The target is a bacterial DUF4160 domain-containing protein: MPVVLRVAGFKFFFYQADVANEPPHVHVIREGNEAKFWLDPVRVAREGRFRKSDLRGIERIIEDNLEFLLNAWKEEKSKHVNG

The starting design is a 70-residue minibinder: MNVEVVKMDDAVAIQVDGLRAAAEGDTLYLYTGDNDYVIAPADVDELLKMSPRELGEFVLRAFRERVLNQ

A model of the two together, with the target as the first chain:
């Protein structure tokens, strides 16, 4: 699953390489800025060059979609089990 | 070379050998730290047509040219 959520120009996605051994998290890109957020609990892991107002907006989007994002992460992780 | 590519409608994210990059429009972003990057010219429409191997090689070359100054 390459891109899991698109909101307000933000694109949220997972790398498959990450899902095997890391806690749940999501990458978000907009206009070349890339950030990483942990999902359990929701908090920024890497701010990128996003302004603080953008980071607060991203956090809100993640919180509003948290169950979906966690389920998407678990689904990607289960695919990794089969090699 | 280990390459992972996430293709979006108008962007592509690339992870190659632990390095991360992304392209949008006419710009490639080479992520060099938590909140730092260097830019290089790229055409996202051309990159979206590339295989993961080609994208990985393109990104590694860009890192050499723009970050390592080779």
């Amino acid at each position: 699953m390459p891109v899991v959520l698109r909101v307000a120009g933000f694109k949220f996605f997972f790398y498959q390489a990450d899902v095997a051994n890391e806690p749940p998290h999501v990458h978000v890109i907009r206009e070349g800025n890339e950030a990483k957020f942990w999902l359990d609990p929701v908090r920024v892991a890497r701010e990128g060059r996003f302004r603080k107002s953008d980071l607060r907006g991203i956090e809100r989007i993640i919180e509003d979609n948290l169950e979906f994002l966690l389920n998407a992460w678990k689904e990607e992780k289960s695919k990794h089990v089969n090699g | 070379m280990n390459v992972e590519v996430v293709k979006m409608d108008d962007a592509v994210a690339i992870q190659v050998d632990g390095l991360r990059a992304a392209a949008e429009g006419d710009t490639l972003y080479l992520y060099t730290g938590d909140n730092d990057y260097v830019i290089a010219p790229a055409d996202v429409d051309e990159l979206l047509k590339m295989s993961p191997r080609e994208l990985g090689e393109f990104v590694l070359r860009a890192f050499r040219e723009r970050v390592l100054n080779q």

The site runs from the target's N-terminal loop (P2, V3) across strand residues K11 and F13 to Y15 and the helical Q16 and A17. It also takes in the target's I29 to E34 and a basic patch at R46 and R49. The binder's first two strands and the loop between them face the region around target F13 and Y15, while its later strands and loops face target G32 and the basic patch. Every structure here is computed and every binding outcome is inferred from those structures, with nothing measured.

## Trial 1: Y31R

Binder Y31, on strand 4, hydrogen-bonds to the backbone of target G32 and rests against target E34. With arginine there, the design comes out behind the start in the prediction and is set aside. The model finds no reliable placement for it. Arginine could in principle pair with target E34, but it probably cannot replace a rigid ring that holds a hydroxyl in position.

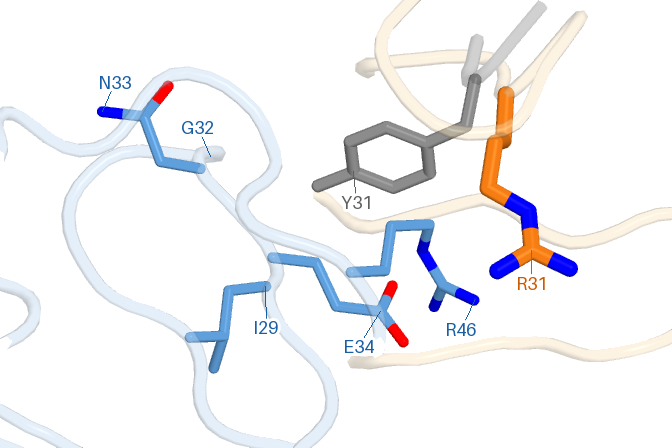
Y31R near target G32, N33, E34 and R46, with the old side chain in gray, the new one in orange and target residues in blue. Dashes in these pictures mark polar contacts in a single prediction; the discussion ignores those that don't recur across predictions.

## Trial 2: K7Y

Binder K7, on strand 1, only grazes target V3. Tyrosine makes the design far more likely to bind, by the model, and this becomes the best design so far. The new ring merely brushes target M1, so direct contacts do not explain the gain. Tyrosine generally suits strands and may steady this one.

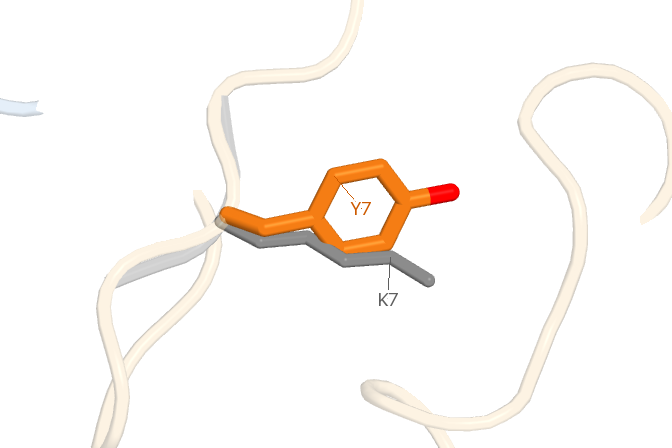
K7Y, with no target residue close enough to be drawn.

## Trial 3: E4D

On strand 1, binder E4 lies against target Y15 and Q16 and hydrogen-bonds to the backbone of target Q16 and A17. Shortening it to aspartate is predicted to stabilize the complex, and the change is kept. Aspartate makes the same contacts, and binder A13 settles against target Y15. Backbone amides at the start of a helix are good partners for a carboxylate, and the shorter side chain may reach them with less flexibility to lose.

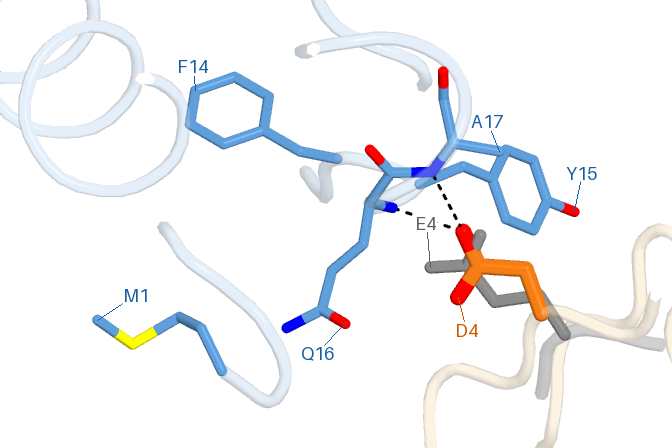
E4D beside target Y15, Q16 and A17.

## Trial 4: Y7Q

In the best design so far, binder Y7 has only glancing contact with target P2 and V3. Glutamine comes out behind in the prediction, so tyrosine stays. The new side chain skims target M1 and P2, and a salt bridge between binder D10 and target R6 is lost. Tyrosine outranks both flexible polar residues tried here, perhaps through an indirect effect on the strand and the following loop.

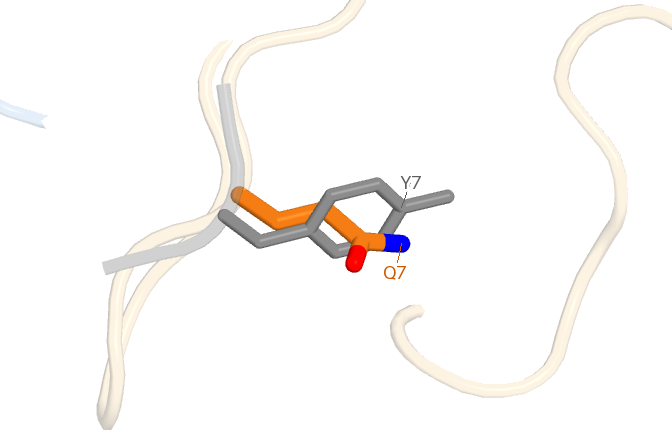
Y7Q, with no target residue near enough to appear.

## Trial 5: D36Q

Binder D36 is a loop residue that forms a salt bridge with target R49 in the starting design but now hardly reaches it. The glutamine variant is more likely to bind, by the model, and is carried forward. Glutamine lies against target R49, although binder D10 loses its bridge to target R6 and binder D34 parts from target R46 and G48. A neutral residue may suit this loop better, but the mixed contact changes leave the cause unclear.

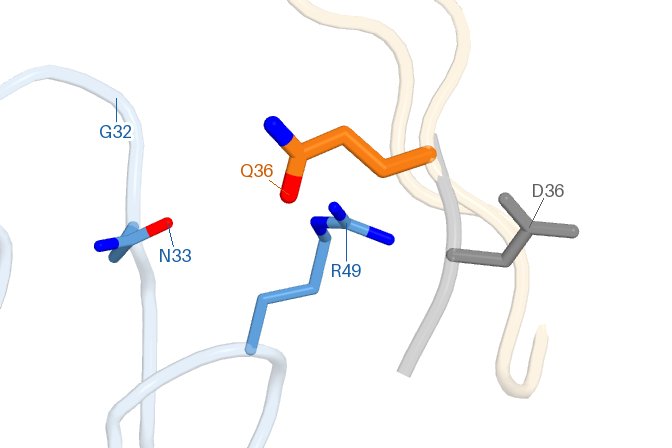
D36Q near target G32, N33 and R49.

## Trial 6: A13L

Binder A13, on strand 2, sets its methyl group against target F13 and Y15. Leucine is predicted to destabilize the complex greatly and is dropped. It touches the same rings, but the interface shifts: binder M8 leaves target I29, binder Q36 leaves target R49, and binder D34, N35 and Y37 gain contacts around the basic patch. The space probably fits only a small side chain, with extra bulk displacing the binder.

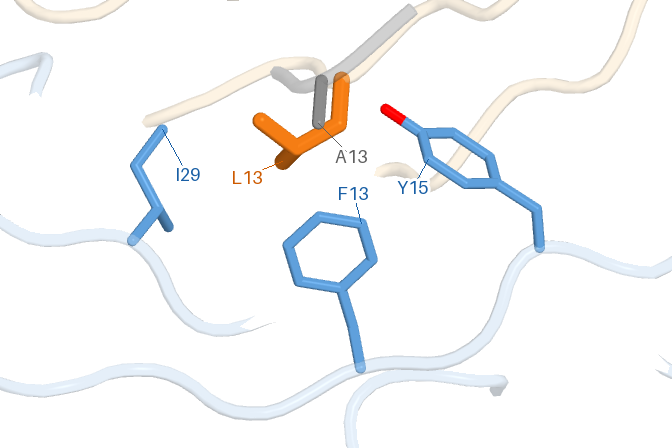
A13L with target F13, Y15 and I29.

## Trial 7: Q36G

Glycine removes the side chain that binder Q36 rests on target R49. The prediction is about level, and glutamine is retained. Glycine scarcely reaches target R49, but binder D34 regains target R46 and its backbone hydrogen bond to target G48, which binder N35 also touches. These contacts may offset the loss, or the earlier gain may owe more to removing aspartate than to adding glutamine.

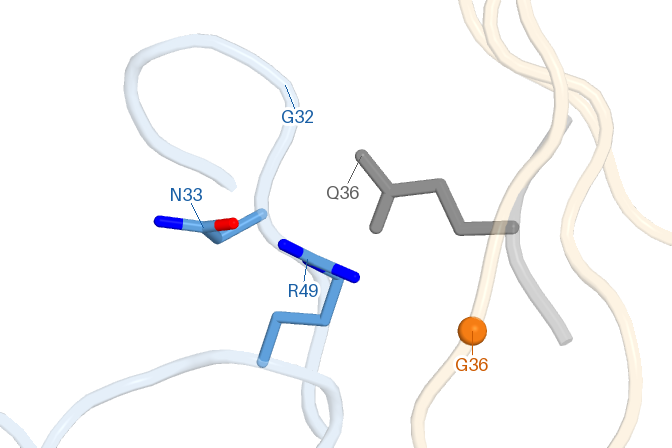
Q36G near target G32, N33 and R49.

## Trial 8: E24G

Binder E24, on strand 3, forms a salt bridge with target K11 in the best design so far. With glycine, the design is far less likely to bind, by the model, and is not kept. No dependable bound arrangement emerges. Glycine leaves nothing to meet the target and tends to loosen strands, and either effect could be responsible.

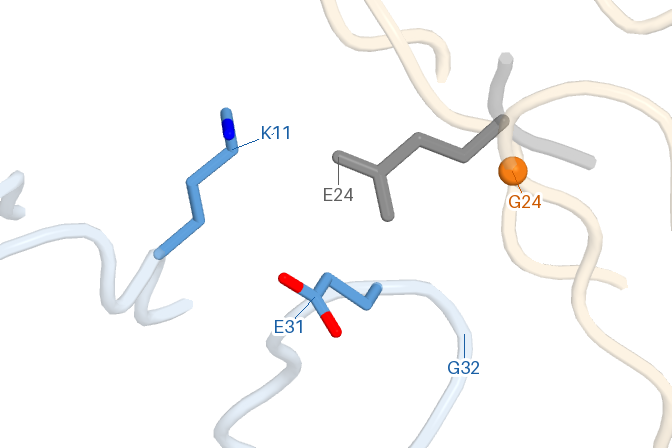
E24G with target K11, E31 and G32.

## Trial 9: D4L

Binder D4 touches target Y15 and Q16 and hydrogen-bonds to the backbone of target Q16 and A17. Leucine falls far behind in the prediction, so aspartate stays. The variant's position on the target is uncertain. Leucine is roughly similar to aspartate in shape but cannot accept hydrogen bonds, which suggests that the backbone bonds made by both acidic residues help anchor this end.

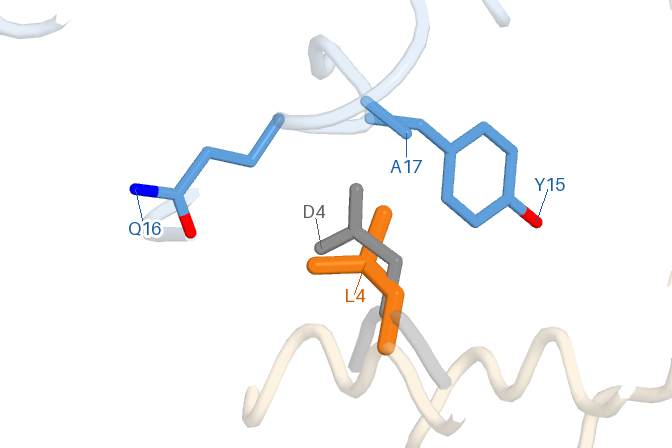
D4L beside target Y15, Q16 and A17.

## Trial 10: Y29I

On strand 4, binder Y29 covers target G32. Isoleucine is predicted to destabilize the complex severely and is rejected. It contacts target R49 instead, and binder Y31 no longer lies against target G32. New contacts from binder E24, Y31 and V38 to target E31, E34 and R49, respectively, do not compensate. Glycine leaves its backbone exposed, and a flat ring probably covers that surface better than a branched side chain.

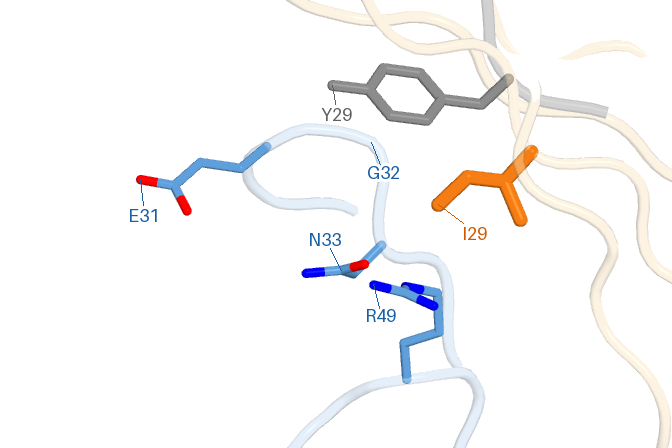
Y29I near target E31, G32, N33 and R49.

## Trial 11: A13W+I14E+Q15W

These changes all fall on binder strand 2. Binder A13 meets target F13 and Y15, binder I14 grazes target Y15, and binder Q15 lies on that same ring while hydrogen-bonding to target D18. The combination comes out far behind in the prediction, and none of it is kept. The model cannot place the binder with confidence. Crowding by the tryptophans is plausible, as is disruption of the fold by the new charge, but this trial cannot separate them.

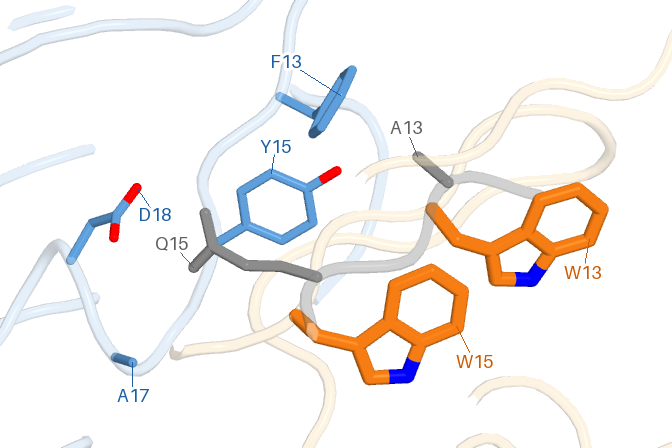
Q15W and A13W, with the variant laid onto the earlier design's pose, beside target F13, Y15, A17 and D18.

## Trial 12: A13W

Here tryptophan alone replaces binder A13, against target F13 and Y15. By the model, this design is far less likely to bind, and alanine remains. There is no trustworthy pose to inspect. This change is enough for a large loss, though that does not clear its companions in trial 11. Together with leucine, it points to a tight size limit.

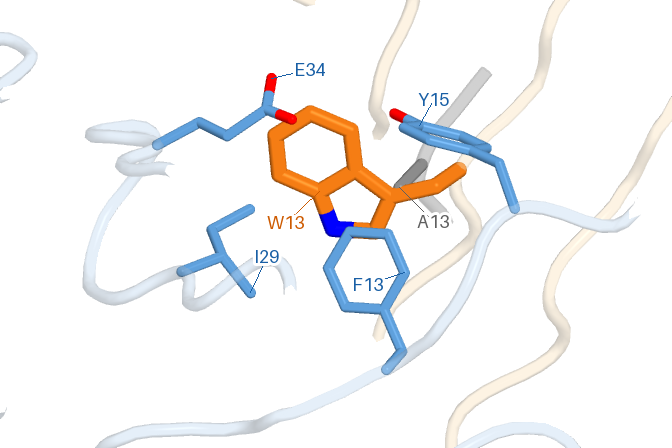
A13W with target F13, Y15, I29 and E34.

## Trial 13: M8E

Binder M8 reaches from a loop to sit among target V3, K11, F13 and I29. Glutamate is predicted to destabilize the complex strongly and is discarded. The model settles on no convincing placement. Although target K11 offers a positive charge, the patch is mostly hydrophobic, and burying a carboxylate there is probably costly.

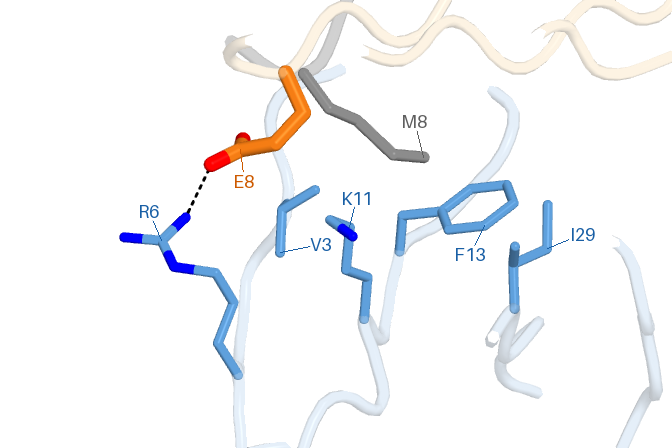
M8E among target V3, R6, K11, F13 and I29.

## Trial 14: Y29N

A small amide replaces the ring of binder Y29 over target G32. The prediction puts this variant far behind, so tyrosine stays. Asparagine still touches target G32, while binder D10 gains a salt bridge to target R6 and binder A11 meets target K11, so the contacts alone do not explain the drop. As with isoleucine, what is missing may be the broad ring, whether it covers the target or supports the binder's own sheet.

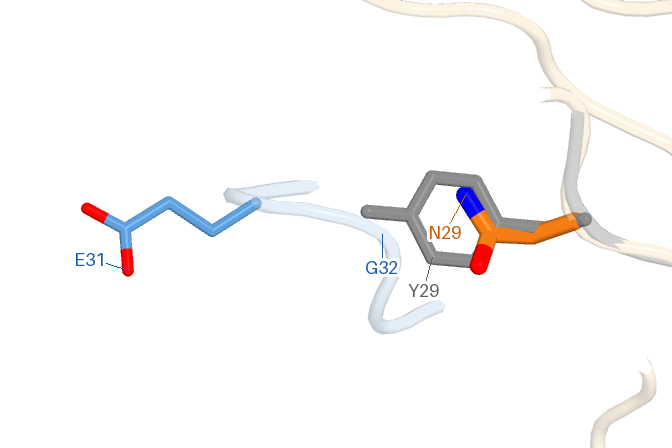
Y29N beside target E31 and G32.

## Trial 15: A11M

Binder A11, in a loop, lightly brushes target K11. Methionine leaves the design about as likely to bind, by the model, and is not adopted. It reaches target K11 and I29, but binder M8 loses target I29, and binder D10 and E24 lose their salt bridges to target K11. The longer side chain seems to trade existing contacts for its own.

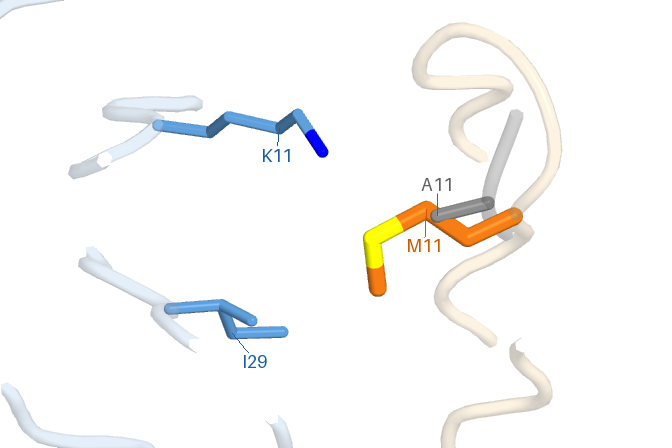
A11M with target K11 and I29.

## Trial 16: Q15Y

Binder Q15 lies along target Y15 and hydrogen-bonds to target D18. A large destabilization of the complex is predicted with tyrosine, and the change is dropped. The new ring still meets target Y15, but the hydrogen bond is gone. Farther away, binder Q36 leaves target R49, while binder E24, D34 and N35 gain contact with target E31, R46 and G48. The lost bond may matter, or the rigid ring may push the binder out of position.

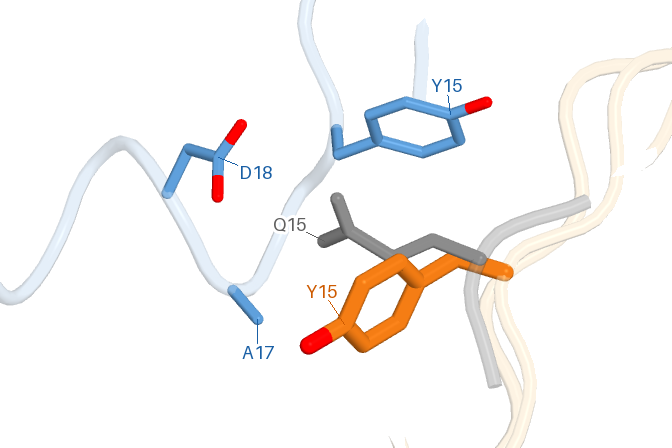
Binder Q15Y near target Y15, A17 and D18.

## Trial 17: Q15M+E24M+Y37R

Binder Q15 contacts target Y15 and D18, binder E24 pairs with target K11, and binder Y37, on strand 5, has no consistent partner. Together the changes come out ahead in the prediction and are kept. Binder M15 stays on target Y15 without the bond to D18, and binder M24 gives up the salt bridge to lie against target I29, E31 and G32. Binder R37 hydrogen-bonds to target N33 and the G32 backbone, and touches target R49 despite their like charges. The backbones of binder M8 and D34 gain hydrogen bonds to target R6 and G48, binder D34 returns to target R46, and binder Q36 leaves target R49.

No single change can take the credit. The result does suggest that Q15Y suffers more from its shape than from the lost bond, and E24G more from lacking a side chain than from lacking a charge.

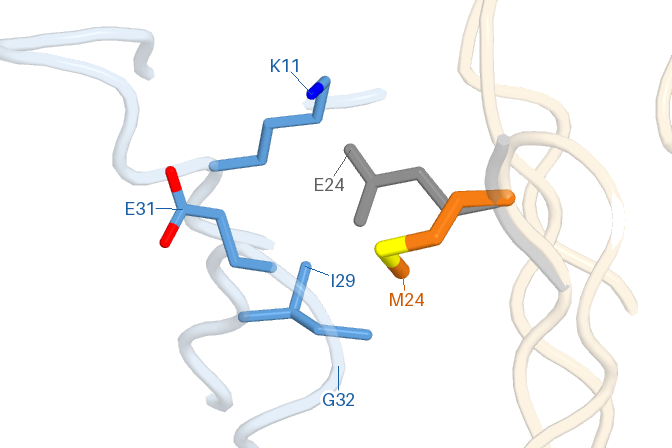
E24M with target K11, I29, E31 and G32.

## The resulting design

The best design overall is: MNVDVVYMDDAVAIMVDGLRAAAMGDTLYLYTGDNQRVIAPADVDELLKMSPRELGEFVLRAFRERVLNQ

It carries E4D+K7Y+Q15M+E24M+D36Q+Y37R. By the model, it is far more likely to bind than the start, and its interface is predicted with confidence.

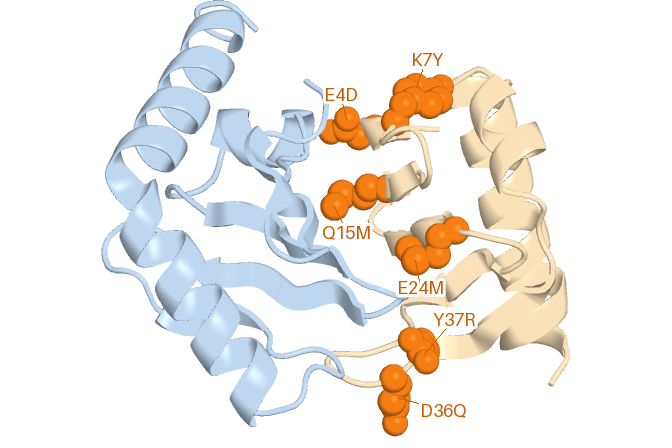
The whole final complex, with the target in pale blue, the binder in pale orange and the side chains that differ from the start as orange spheres.

## What the target wants from a binder

The predictions favor a close hydrophobic fit around target F13 and Y15, made by binder V6, methionine at position 8 and a small alanine at 13. Beside it, they favor a carboxylate at binder position 4, preferably aspartate, to meet the backbone of target Q16 and A17. Around target G32 they favor tyrosines at binder positions 29 and 31, which supply flat surfaces and, from 31, a hydrogen bond to the backbone.

Tyrosine is also favored at binder position 7, despite little direct contact. Methionines at binder positions 15 and 24 and arginine at 37 are supported only as a set. The binder's loop positions 11 and 36 are more forgiving, accepting alanine or methionine and glutamine or glycine, respectively.

On the binder, the predictions argue against bulk at 13, a negative charge at 8, leucine at 4, tyrosine at 15, glycine at 24, and removing the ring at 29 or 31. A nearby opposite charge on the target is not reason enough to choose a charged side chain, since fit and hydrogen bonds to the target's backbone appear to count for more.